The surface covered by this nanobody ran from an N-terminal strand across neighboring helices, where arginines flanked a patch of leucine, methionine and alanine. It belonged to the cytotoxic translational repressor of a toxin-antitoxin stability system from Actinomycetota.

The target sequence was: MTWELTFLPEARDDLRALDGSQRLRVMKALAKVQTNPLPASEGGYGKPLGNKRMSQLSGLMKVKLKKDGIRIVYKVERVEHAMRVVVIGLRCDDEVYREALKRRESHGL

The nanobody started as: QLQLVESGGGLVQAGGSMRLSCAASRNFNFFQMGWHRQAPGKQRELVAKIFVDVINYADSVKGRFTISRDNTKNTVYLQMNSLKVEDTAVYYCAALDDKTVEWYWGQGTQVTVSS

All structures and binding outcomes here were computed predictions, not measurements. Residues were numbered sequentially along each chain, not by an antibody scheme. Each round mutated the template, the best nanobody so far, and was compared with it.

In round one, D53T/T100Q sharply reduced predicted binding. In CDR2, D53 had formed a salt bridge with target K28, and in CDR3, T100 had made a backbone hydrogen bond to target R16. The variant could not be placed reliably. Losing the charge pair may have mattered, but neither mutation was tested alone.

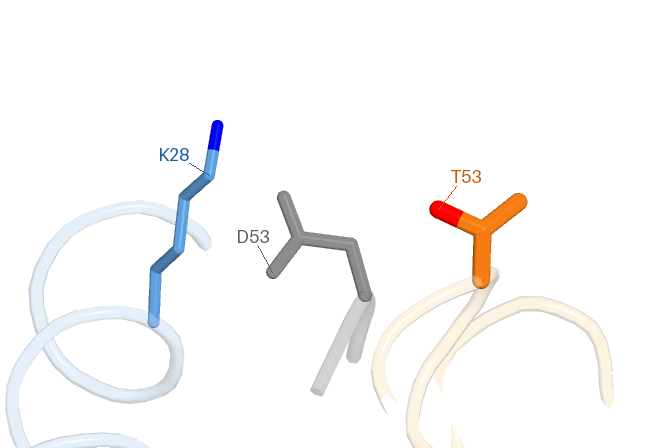
D53T is overlaid on the earlier pose near target K28, with the old side chain gray, the new one orange and the target blue. The close-ups each come from a single predicted structure, whose polar contacts are dashed; some don't hold up in repeat predictions, and the text doesn't count them.

Round two brought F51L in CDR2, and predicted affinity increased greatly. The phenylalanine had touched target L5, M27, L30, A31 and Q34, while leucine kept only A31 and Q34. However, binder K49 gained a hydrogen bond to the backbone of target W3, and binder N56 now met target T2 and hydrogen-bonded to Q34. The smaller side chain perhaps let its neighbors settle closer. This became the template.

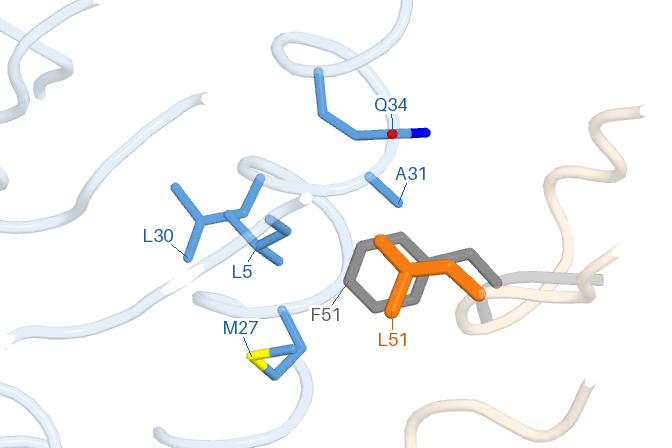
F51L is shown with target L5, M27, L30, A31 and Q34.

W103F, in round three, was predicted to be strongly deleterious. The CDR3 tryptophan had only grazed target L5, yet with phenylalanine no dependable pose emerged. So faint a contact did not explain the loss.

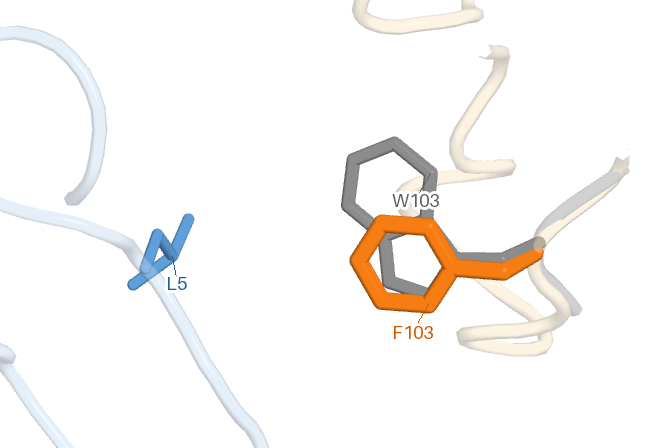
W103F is overlaid on the earlier pose beside target L5.

Round four's K49E/K99R/E102Y badly underperformed in silico. Binder K49 had hydrogen-bonded to target W3 and Q34, while in CDR3, E102 had paired with target R16 and K99 had brushed target R16 and R23. The pose became uncertain, plausibly because reversing one charge and removing another disrupted polar contacts in both loops.

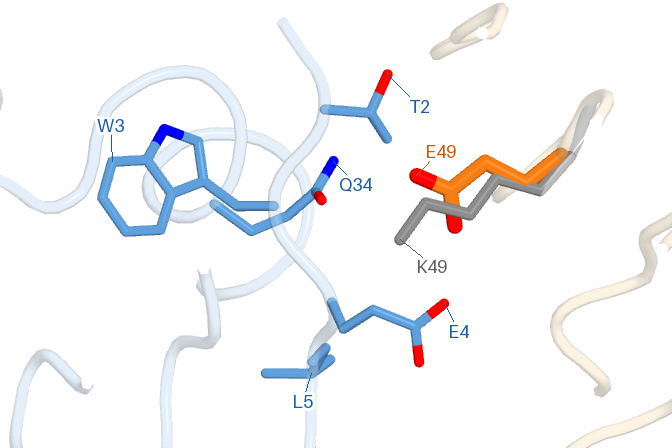
K49E is overlaid on the earlier pose near target T2 through L5 and Q34.

Round five tested K99R alone, and predicted affinity decreased steeply. The positive charge was retained and the lysine had hardly reached the target, so the contacts offered little reason why the variant lacked a reliable pose.

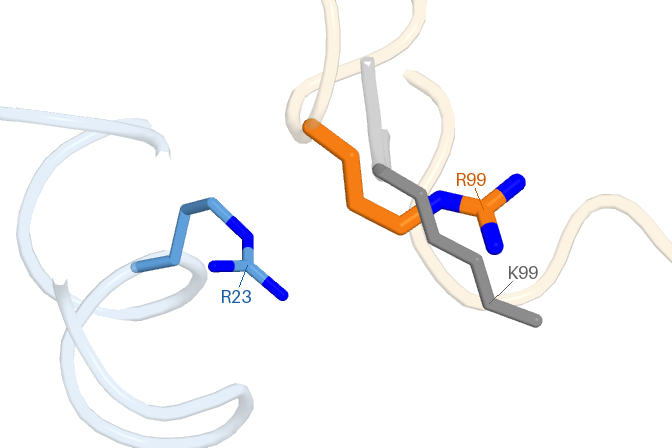
K99R is shown near target R23.

With K49R/V52I/L96F in round six, predicted binding was greatly reduced. R49 kept the bond to target W3 but not the one to Q34, I52 stayed against target M27 and K28, and F96 in CDR3 pressed on target F7 and M27. Although binder V101 gained a backbone bond to target R12, binder F31 lost target R23 and L24, and binder N56 lost its bond to target Q34. The added bulk may have displaced these neighbors.

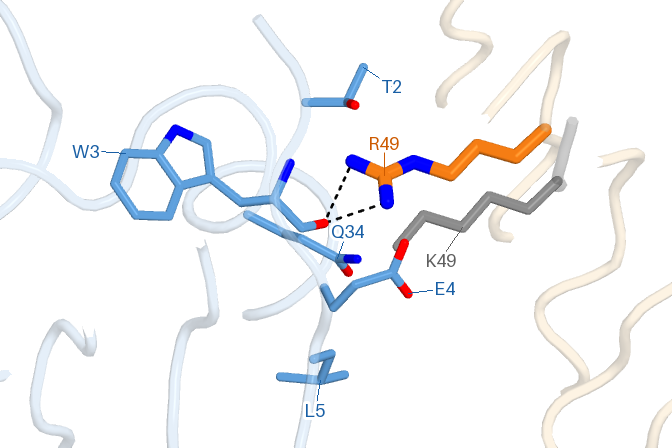
K49R is shown with target T2 through L5 and Q34.

In round seven, D53G/N56S was predicted to be highly deleterious. D53 had no stable partner in this template, but N56 had engaged target T2 and Q34. No trustworthy pose remained, possibly because serine had less reach or because glycine loosened CDR2.

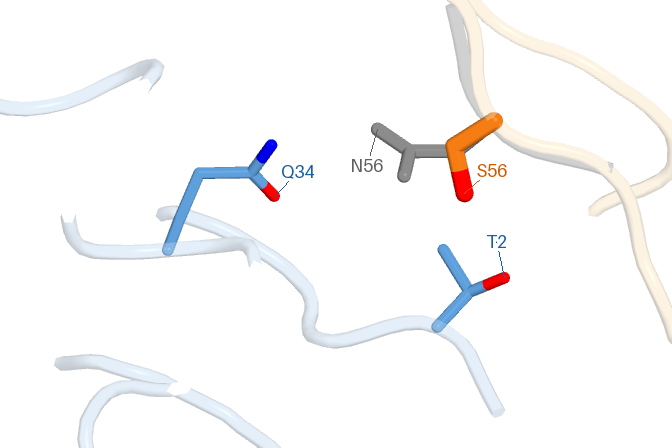
N56S is overlaid on the earlier pose beside target T2 and Q34.

Round eight changed CDR1 with F28D/F31Y, which outperformed the template in silico. Position 28 made no lasting contact before or after. Y31 kept an aromatic ring against target L24 and M27 and added a hydrogen bond to target R23. Tyrosine seemed suited to this border between nonpolar and charged surface, though its effect was not isolated. Both mutations were carried forward.

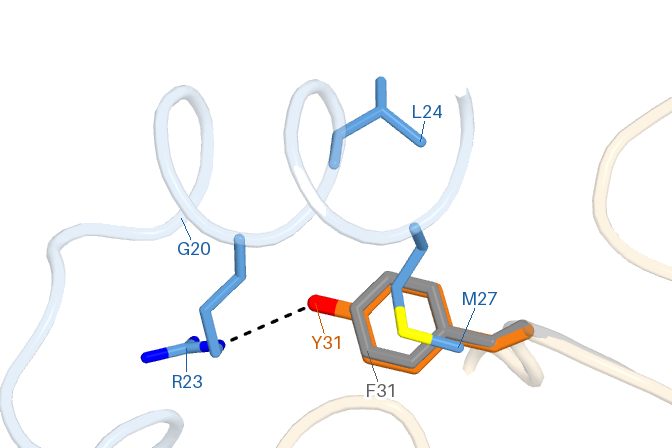
F31Y is shown with target G20, R23, L24 and M27.

Y31F/T100D/V101L followed in round nine, and predicted affinity decreased. D100 preserved the backbone bond to target R16, and L101 covered target R12, L15 and R16 just as valine had. The visible loss was the hydrogen bond from position 31 to target R23, again suggesting a role for the hydroxyl without proving it.

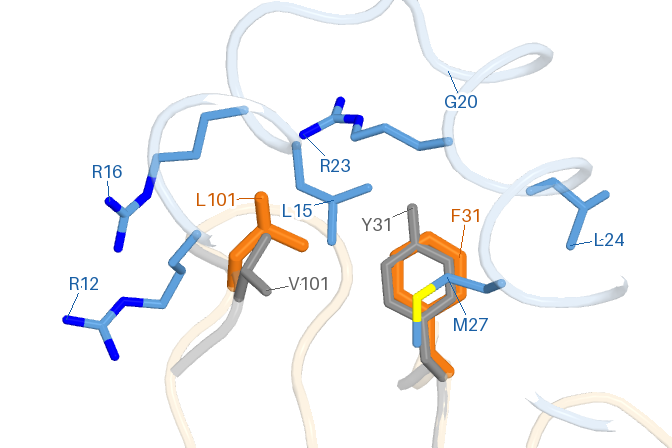
Y31F and V101L are shown with target residues including R12, L15, R16, R23 and M27.

In round ten, V54L in CDR2 greatly reduced predicted binding. Either side chain rested on target A31. Binder E102 gained a salt bridge to target R12, but binder Y31 lost contact with target L24, so the longer leucine may have nudged the nanobody out of register.

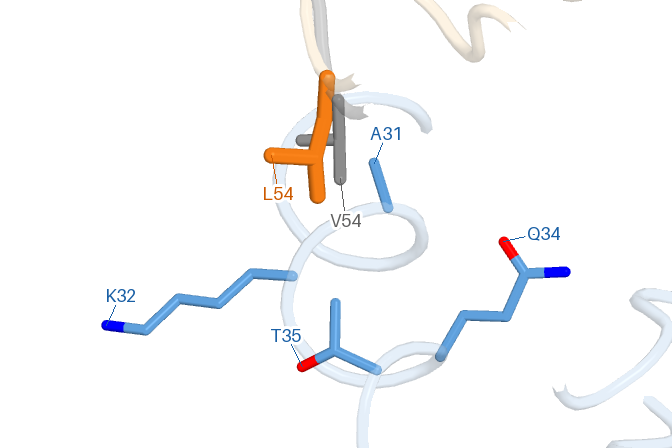
V54L is shown with target A31, K32, Q34 and T35.

Round eleven applied K99R to the current template, where it was predicted to be neutral. Lysine had no persistent contact and arginine merely skimmed target R16, so the template stayed. The contrast with round five suggested that the effect depended on the surrounding sequence.

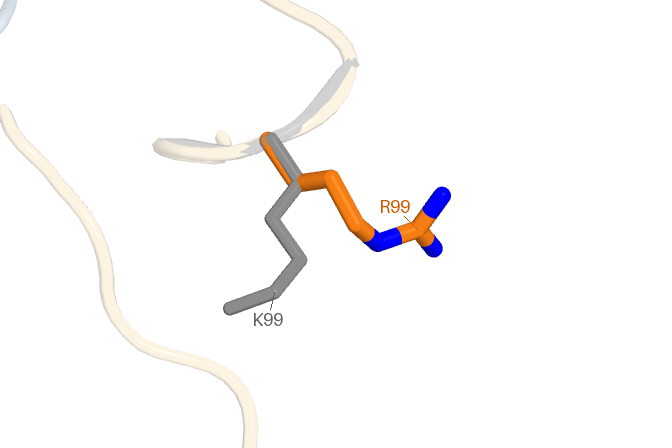
K99R is shown with no target residue close enough to draw.

L96I/K99R/E102D, in round twelve, underperformed in silico by a wide margin. I96 gave up a light touch on target F7 and M27, R99 found no steady partner, and D102 kept the salt bridge to target R16. Elsewhere, framework H36 lost its hydrogen bond to target E4, and binder V101 left target R12. The shorter acid or the differently branched I96 may have shifted CDR3.

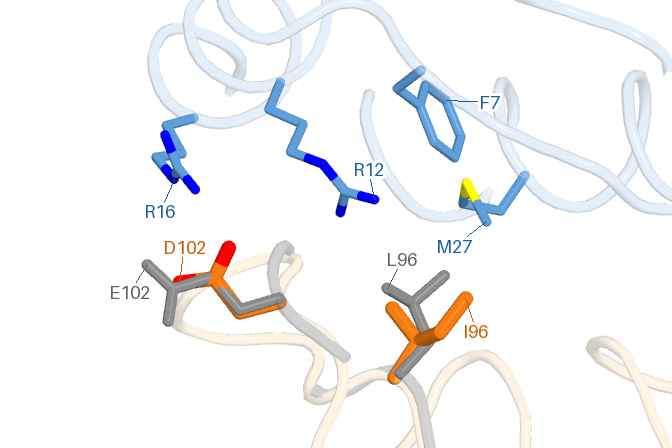
E102D and L96I are shown with target F7, R12, R16 and M27.

Round thirteen combined V52K/D98L/V101I, and predicted affinity fell sharply. I101 kept valine's contacts, and L98 in CDR3 gained target M27 and a backbone bond to target R23, but the pose shifted. Position 52 moved from target M27 and K28 to L24, binder L51 spread onto all three, and binder Y31 lost its contacts. Placing lysine beside the positive K28 of the target may have prompted the slide.

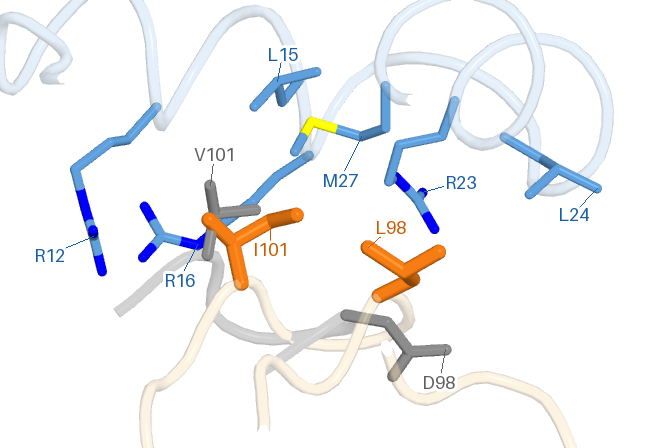
V101I and D98L are shown with target R12, L15, R16, R23, L24 and M27.

In round fourteen, L51F/V52L was predicted to be deleterious. F51 regained target L5, M27 and L30, and L52 added target L24, but binder H36 lost its bond to target E4. As in round two, broader nonpolar contact in CDR2 appeared to come at the expense of hydrogen bonding elsewhere.

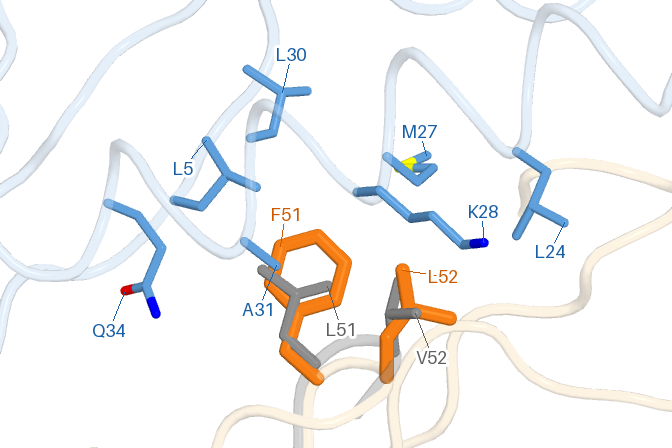
L51F and V52L are shown with target L5, L24, M27, K28, L30, A31 and Q34.

Round fifteen tried L51I, and predicted binding was much reduced. Isoleucine retained target A31 but lost Q34. Since the two side chains were the same size, shape was the likely cause, with isoleucine branching closer to the backbone.

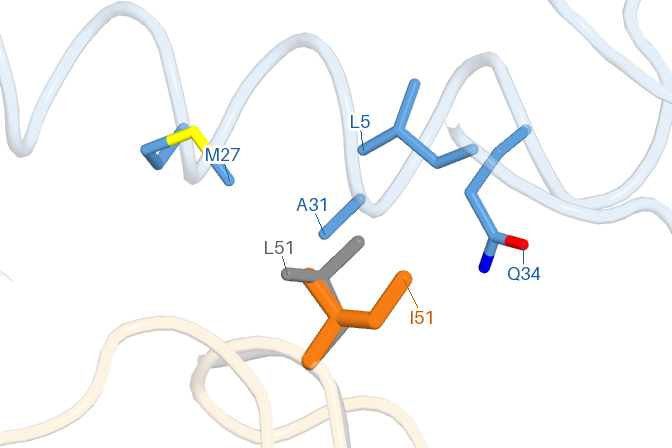
L51I is shown with target L5, M27, A31 and Q34.

With N56S/K99R/W103F in round sixteen, predicted binding was improved. S56 gave up the hydrogen bond to target Q34 and only brushed it and T2, while R99 and F103 grazed target R16 and L5, respectively. The gains lay elsewhere, as binder L96 settled against target M27 and binder E102 added a salt bridge to target R12. Each mutation had appeared in an earlier losing variant, so the benefit may have been indirect and dependent on context. All three entered the template.

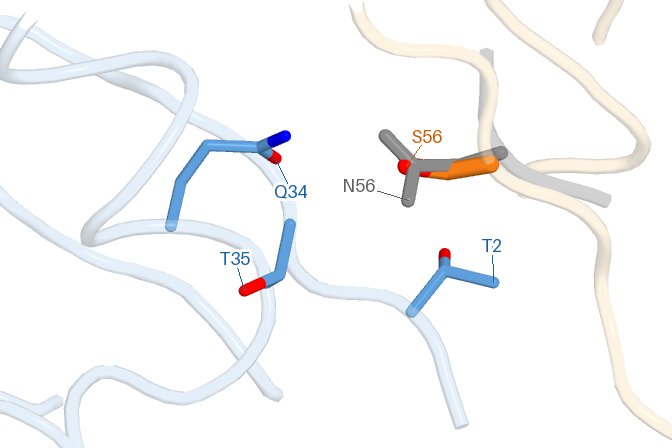
N56S is shown with target T2, Q34 and T35.

Round seventeen's Y31Q/L51V was predicted to be severely deleterious. Q31 lost the bond to target R23 and scarcely reached L24 and M27, while V51, like isoleucine before it, missed target Q34. Binder L96 also left target M27, and binder E102 lost its bridge to target R16. The smaller side chains probably left the helical face poorly covered.

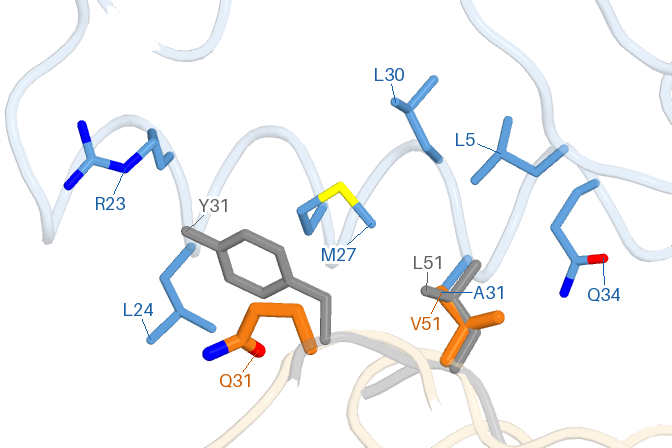
L51V and Y31Q are shown with target residues including R23, L24, M27, A31 and Q34.

In round eighteen, Y31W left predicted binding essentially unchanged. Tryptophan lay against target R23, L24 and M27 without tyrosine's hydrogen bond. Binder V101 gained target F7, while binder V52, L96 and E102 lost their links to target L24, M27 and R16, respectively. The larger ring may have offset those losses, and the template kept tyrosine.

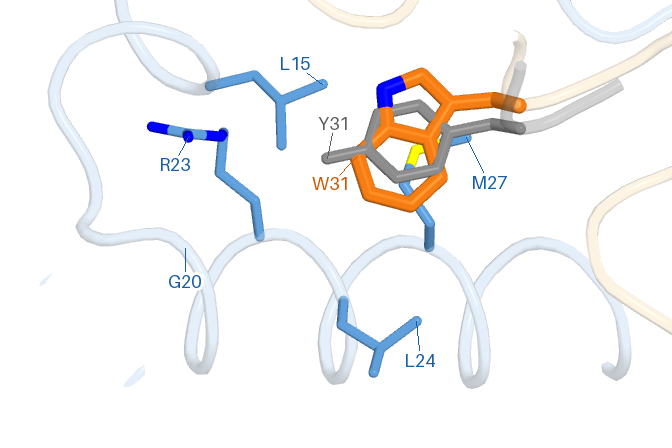
Y31W is shown with target L15, G20, R23, L24 and M27.

The best design overall came from round sixteen and carried F28D/F31Y/F51L/N56S/K99R/W103F. It far outperformed the starting nanobody in silico, and its interface was modelled with confidence.

Its sequence was: QLQLVESGGGLVQAGGSMRLSCAASRNDNFYQMGWHRQAPGKQRELVAKILVDVISYADSVKGRFTISRDNTKNTVYLQMNSLKVEDTAVYYCAALDDRTVEFYWGQGTQVTVSS

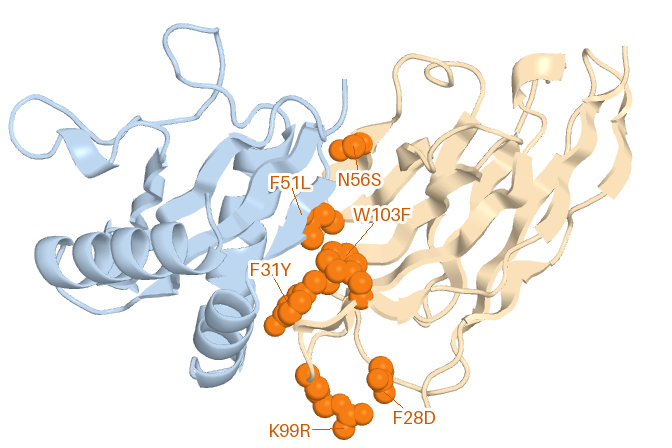
The final complex is shown with the target pale blue, the binder pale orange and the side chains that differ from the start as orange spheres.

So what did this target want from a binder? Over its L24, M27 and A31 patch, the predictions favored an aromatic residue at binder position 31, either tyrosine bonding to target R23 or tryptophan, together with leucine at 51 and compact valines at 52 and 54. In CDR3, they favored L96 against target M27, V101 against target R12 and L15, a backbone bond from position 100 to target R16, and a glutamate at 102 pairing with both arginines. Polar side chains held the target's N-terminal stretch, with binder H36 bonding to target E4, binder D59 to the backbone of target M1, and binder K49 to the backbone of target W3 as well as to Q34.

The predictions disfavored beta-branching or phenylalanine at binder position 51 and extra length at 54. Variants replacing binder K49, V52, L96, V101 or E102 also fared poorly, though always alongside other mutations. Overall, modelled binding was best when the nonpolar side chains fitted without disturbing the surrounding polar contacts, and a mutation's result on one template did not settle its result on the next.